Biochemist: The target is a DUF6265 family protein from Phenylobacterium, possibly a single domain of it, and the design is a 91-residue minibinder. What does the site look like?

Target: MLIAAIAAAALCASDADVAAFEWMSGTWIAERPGGAIVRETWTASNGRAMTGVGQTVREGRPAVTEFMTITAEPAGITFTAYPEGQEKTAFVLRPGGGEGAVFENLAHDFPQRVIYRPCGADLCARIEGRVNGEPKGEDWRFRRVGPPNGALPPQN

Starting binder: NLKKPLNFSKKATEFFDRMDDAPEVVRALIERLERSGSSEEIRFQIEVLREVLRLYDAGDYAGAARVVKDNFDALMPIAFIIMSKLEKKAQ

Folding the sequences together gives this model.
Amino acid sequence: MLIAAIAAAALCASDADVAAFEWMSGTWIAERPGGAIVRETWTASNGRAMTGVGQTVREGRPAVTEFMTITAEPAGITFTAYPEGQEKTAFVLRPGGGEGAVFENLAHDFPQRVIYRPCGADLCARIEGRVNGEPKGEDWRFRRVGPPNGALPPQN
Amino acid sequence: NLKKPLNFSKKATEFFDRMDDAPEVVRALIERLERSGSSEEIRFQIEVLREVLRLYDAGDYAGAARVVKDNFDALMPIAFIIMSKLEKKAQ
């Protein structure tokens, strides 16, 4: 009885695990060294999926864009990147990531980890992995743009 | 941001890593970019890399590293290799 109830709760929690990343939803901006602005916008979860778009803009350059998803898959909660003109890459959520999310693909050349975590009112993102055997990484600190999701703007 | 604007094979990436110094990597990279096309992104990448060489040749290794860092999003993932060699020189 208790074992069956635990198994049923685990299956239900697995279906709801994408909703656990609702803190990523909204529009976020990171200022980069050299003046590039990176924007990520994530839709609110529908319980099984979130979708995101990334844009990198710098004065005098065309925007660079990227589509992303977080979905419930048989292998686990999966972050998938769809970089324009490149093969899509999937990263599976590691257990025990604390407050954040560590998505991993050890077979990818770089990065092997895509990391999102709350950092105060901000969204901290990181990519990391090995390049020719040496650990490398890059960090973004994203600030939310505009009012929080669901808030109505003041009338006056 | 998982897009690799300098999307070279693992073998090519290992070749860059084995070069002696940052100017050697940067010159080889410019040569390959010039053969690959003439898009606005390619022209920008070449312009940045030429500035790295100019600063390096002037002995401004910290300035060269700053240019790579300021343009990391346009030069990933090869920027990690260039930066590593510049940091060694600046020490």

Structural biologist: It consists of strands and their connecting loops, mixing hydrophobic residues such as F91, I127 and W140 with charged ones such as R32, R61 and D109. The binder meets it with an N-terminal loop and several helices. All structures and binding outcomes here are computed, with no measurement behind them.

Biochemist: The first step makes two substitutions in the binder, D73E in helix 4 and F80A in helix 5. What happens?

Structural biologist: The pair is expected to reduce affinity sharply. In the parent sequence, meaning the best design so far, D73 forms a salt bridge with the target's R32, while F80 rests against its F110, K136 and G137. Glutamate lengthens the acid and alanine removes the ring. The variant has no reliable placement on the target, and this step cannot separate the two effects.

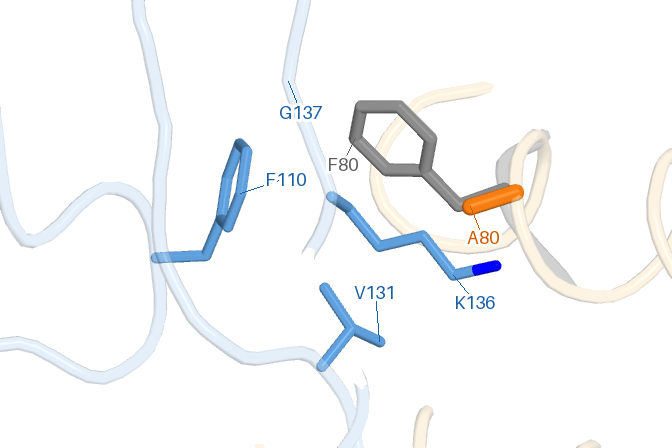
F80A laid onto the earlier pose near F110, V131, K136 and G137, with the old side chain gray, the new one orange and target residues blue. Each close-up shows one of several predicted models, with close polar atoms joined by dashes; some don't hold up in repeat predictions, and the text doesn't count them.

Biochemist: What about F80H alone?

Structural biologist: It too is expected to reduce affinity greatly, and no dependable complex emerges. Histidine keeps a ring, but a smaller, more polar one, which probably makes a poor partner for the target's F110 and the hydrocarbon stem of K136.

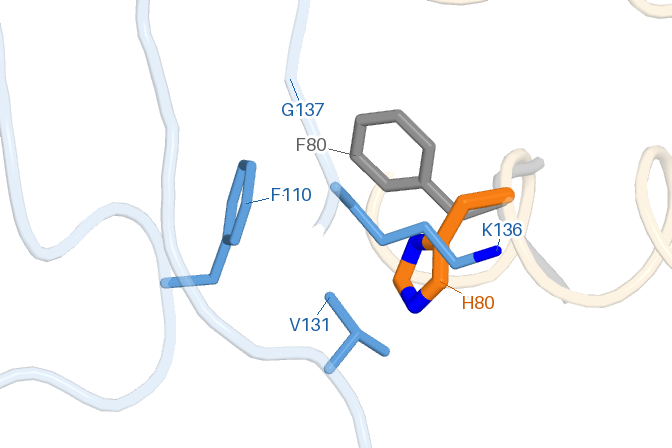
F80H laid onto the earlier pose, with target F110, V131, K136 and G137.

Biochemist: And F80L?

Structural biologist: Again a large reduction in affinity is expected, with the binder's position left uncertain. Leucine is hydrophobic but branched, where histidine is flat but polar. I infer that this patch needs the broad, flat, nonpolar face of phenylalanine, so F80 stays.

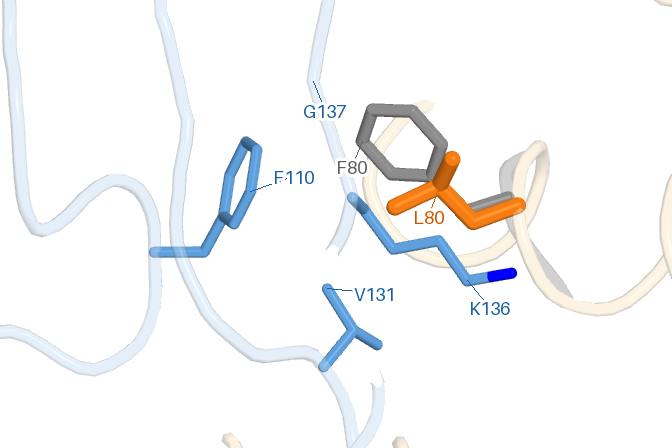
F80L laid onto the earlier pose, with target F110, V131, K136 and G137.

Biochemist: Moving to helix 3, how does F44L fare?

Structural biologist: Expected affinity falls steeply. The binder's F44 lies against the target's R61, and an aromatic ring can pair with arginine's flat, positively charged end. Leucine cannot offer that interaction, which may be why the variant finds no convincing binding mode.

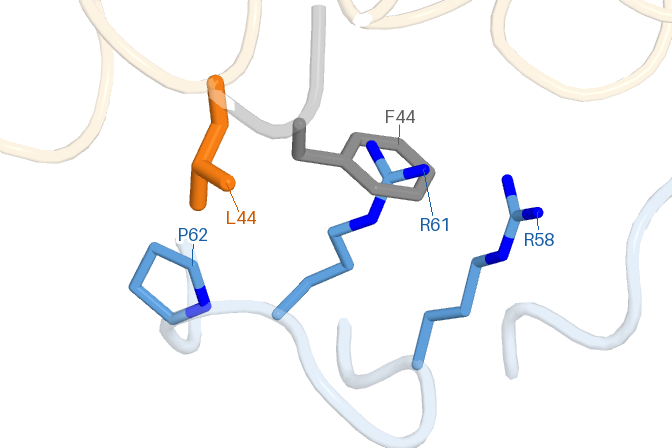
F44L with target R58, R61 and P62.

Biochemist: In the same helix, what does E40D do?

Structural biologist: This substitution is expected to enhance affinity, and it enters the parent sequence. Both acids touch the target's P62, so the local contact explains little. Elsewhere, the binder's T13 and the backbone of its E14 gain hydrogen bonds to target N132, while binder K69 leaves P33 and binder F72 leaves target E138. Perhaps the shorter side chain lets the binder settle a little differently.

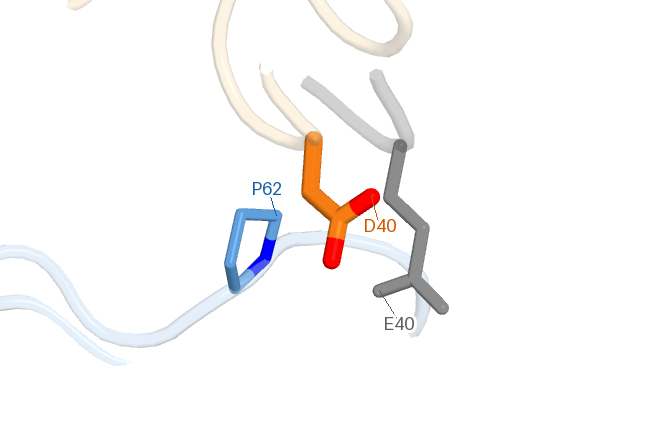
E40D with target P62.

Biochemist: With D40 in place, what about F44E?

Structural biologist: It is expected to reduce affinity, so it is dropped. F44 now sits against target G60 and R61. The glutamate touches R61 and P62 and forms a salt bridge with R61, but the binder's E41 loses its own bridge to that arginine. One ion pair seems merely to replace another, at the cost of the ring.

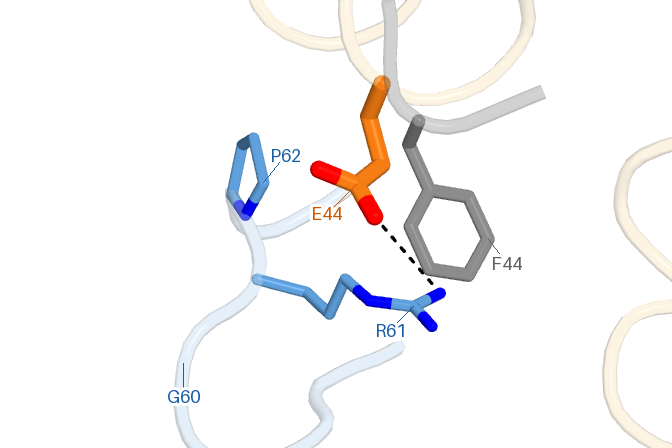
F44E with target G60, R61 and P62.

Biochemist: How does D70E in helix 4 compare?

Structural biologist: The expectation is reduced affinity, and D70 is kept. The aspartate lies against the target's P33 and G34, hydrogen bonding to the G34 backbone and, through its own backbone, to R58. Glutamate keeps the packing but loses those bonds, and the bonds from binder T13 and E14 to N132 go too. The same charge with an extra methylene apparently has the wrong reach.

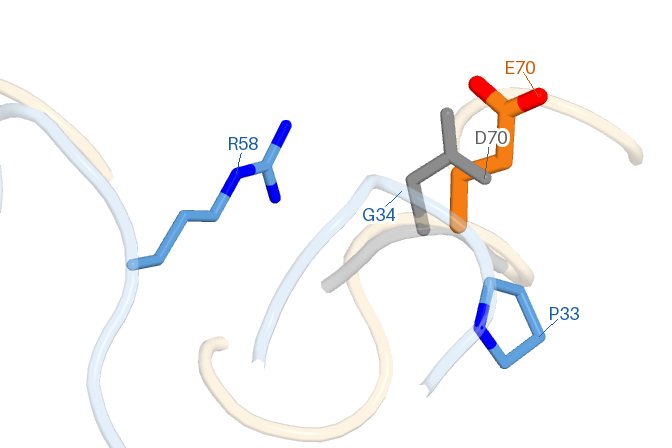
D70E with target P33, G34 and R58.

Biochemist: The next step combines K4A in the N-terminal loop with F44R. What is the result?

Structural biologist: Together they are expected to reduce affinity, and neither is retained. The binder's K4 makes a backbone hydrogen bond to target Q86, whereas alanine only grazes F110. Arginine at 44 still touches R61 and bonds to the G60 backbone, but it brings like charges together. Either substitution could account for the loss.

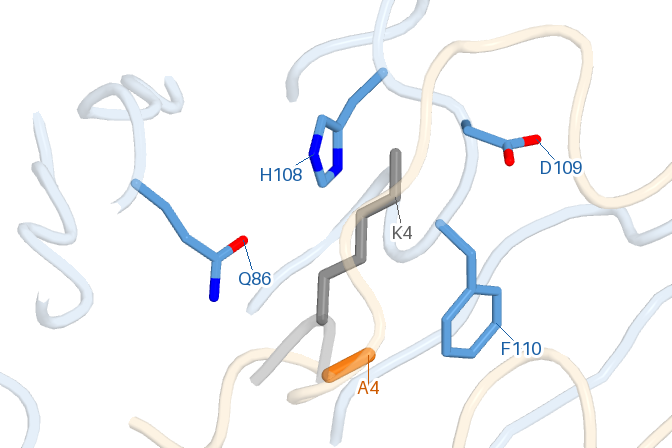
K4A with target Q86, H108, D109 and F110.

Biochemist: What about N7Q, further along that loop?

Structural biologist: Affinity is expected to be reduced, so N7 remains. Asparagine and the longer glutamine both rest against the target's Q86, and the contacts don't explain the difference.

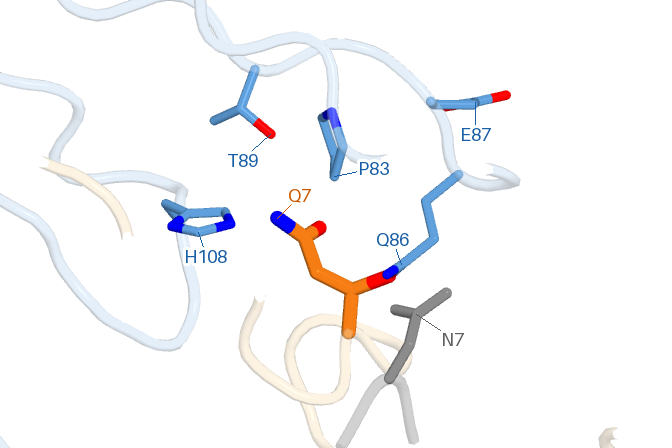
N7Q with target P83, Q86, E87, T89 and H108.

Biochemist: Now E14Y in helix 1, together with F44L?

Structural biologist: That combination is expected to reduce affinity severely. In the parent sequence, the E14 backbone bonds to target N132 and F44 covers G60 and R61, but the variant cannot be placed with confidence. Tyrosine could in principle keep a backbone bond, and F44L is damaging alone in the starting design, so we learn little about position 14.

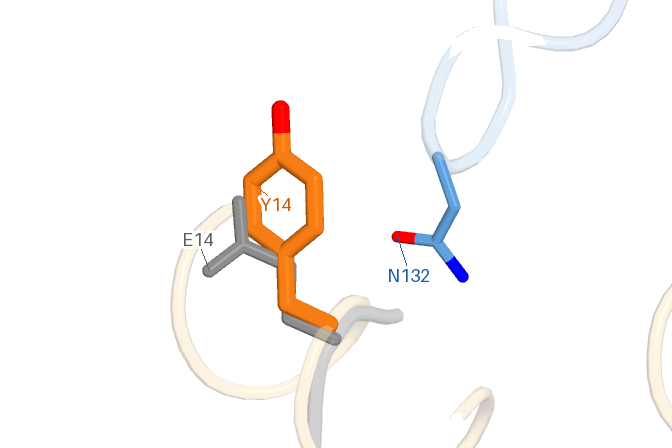
E14Y laid onto the earlier pose, with target N132.

Biochemist: And F44L by itself, now that the parent sequence has D40?

Structural biologist: A large reduction in affinity is still expected, again without a trustworthy complex. The ring's contact with target G60 and R61 appears to matter with either acid at binder position 40. Glutamate and arginine at 44 cost less than leucine, perhaps because they can make polar contacts with that loop.

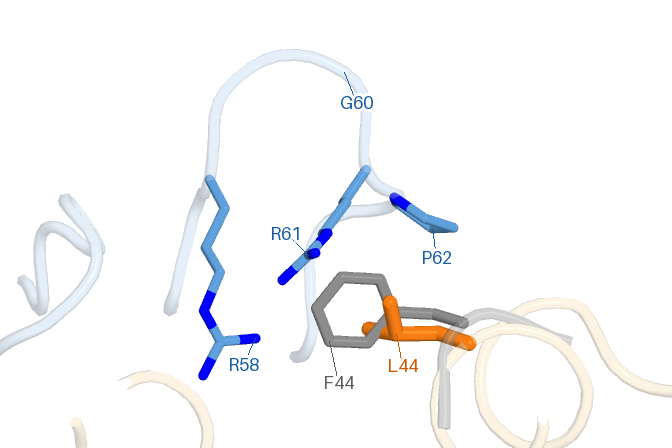
F44L with target R58, G60, R61 and P62.

Biochemist: What happens with N1I, at the binder's tip?

Structural biologist: It is expected to leave affinity about unchanged, and the parent sequence stands. N1 hydrogen bonds to the target's E40 and touches E40 and W140. Isoleucine nestles against Y116, W140 and F142, with its backbone bonding to E40 and Y116. The added aromatic contact may only offset the loss of a polar side chain beside the acid.

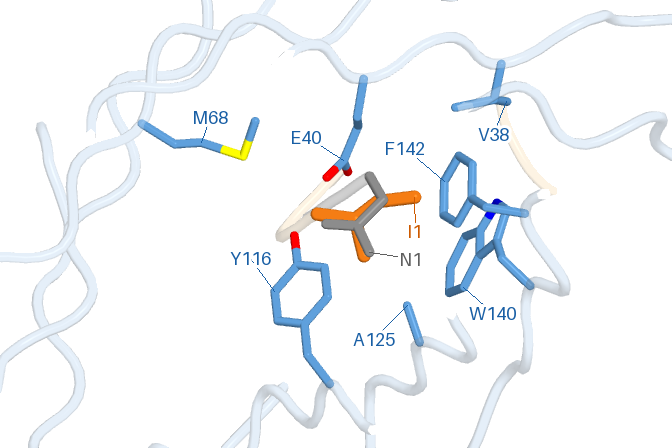
N1I with target V38, E40, M68, Y116, A125, W140 and F142.

Biochemist: Back in helix 4, what does D73L do?

Structural biologist: It is expected to reduce affinity drastically, leaving no credible bound arrangement. In this parent sequence D73 only brushes target R61, so its contacts hardly account for that. Its salt bridge with R32 in the starting design suggests that an acid suits these basic surroundings, where leucine has no charge to offer.

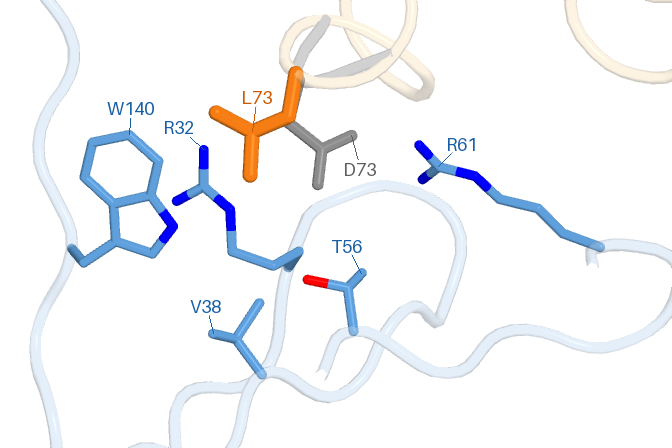
D73L laid onto the earlier pose, with target R32, V38, T56, R61 and W140.

Biochemist: How about N1M together with T13L in helix 1?

Structural biologist: These are expected to enhance affinity, and both join the parent sequence. Methionine keeps contact with target E40 and W140, reaches F142, and trades the hydrogen bond to E40 for a backbone bond to Y116. Its flexible chain may fit among the rings well. L13 keeps threonine's backbone bond to N132 but gives up the side-chain bond and the contact with V131. Binder L2 also gains P83, and K3 gains T56 and W140, while binder E41 loses its bridge to R61. Neither substitution is tested alone, so the credit belongs to the pair.

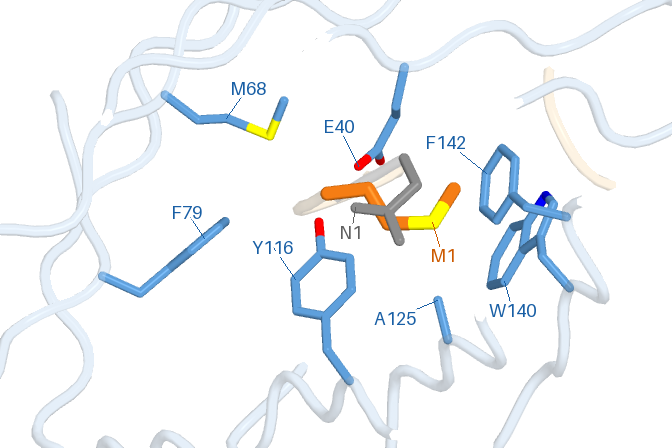
N1M with target E40, M68, F79, Y116, A125, W140 and F142.

Biochemist: And F8L in the N-terminal loop?

Structural biologist: Enhanced affinity is expected, and L8 is carried forward. Either side chain makes only glancing contact with target D109, so the interface offers no direct explanation. The smaller residue might change how the loop sits.

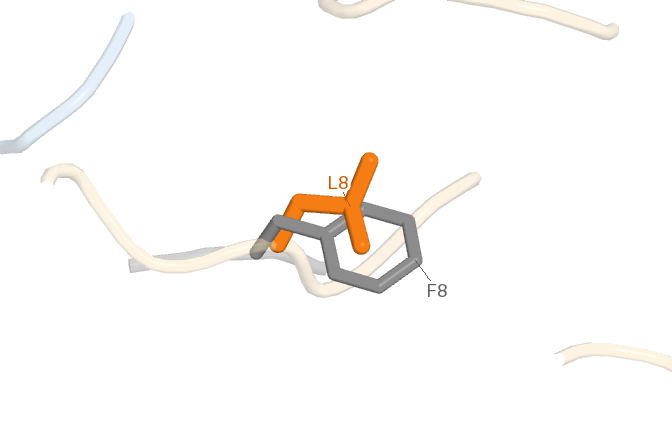
Close-up of F8L, with no target residue near enough to be drawn.

Biochemist: Which design comes out best overall?

Structural biologist: The one carrying N1M, F8L, T13L and E40D. It is expected to have much higher affinity than the start, and its interface is predicted with confidence.

Final binder: MLKKPLNLSKKALEFFDRMDDAPEVVRALIERLERSGSSDEIRFQIEVLREVLRLYDAGDYAGAARVVKDNFDALMPIAFIIMSKLEKKAQ

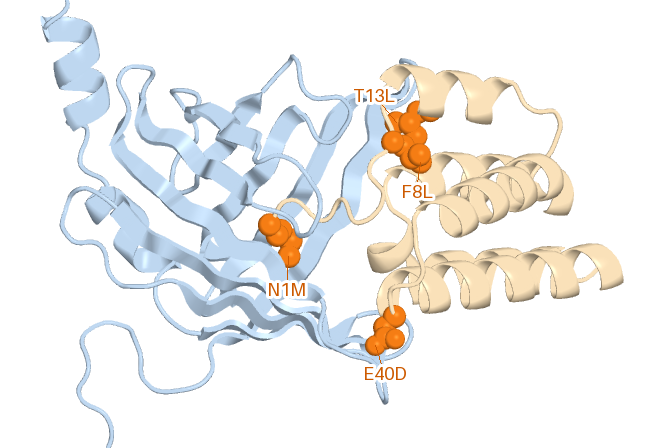
The final complex, with the target pale blue, the binder pale orange and the side chains that differ from the start as orange spheres.

Biochemist: So what does this target want from a binder?

Structural biologist: The predictions favor an N-terminal loop that combines hydrophobic packing with backbone hydrogen bonds. Binder M1 meets target W140 and F142, and the untested L2 meets A81, P83, F91 and P111. Binder K4 pairs with D109 and bonds to Q86, while the backbone at 13 and 14 holds N132. Leucine is favored at 8, and at 13 alongside M1.

On the helices, they favor phenylalanine at 44, against target R58 and R61, and at 80, against F110, K136 and G137. Aspartate is preferred at 40, 70 and 73, with D73 engaging target R32 and W140 in the final model. They argue most strongly against replacing either ring or putting leucine at 73, and also against lengthening the side chains at 7, 40 or 70.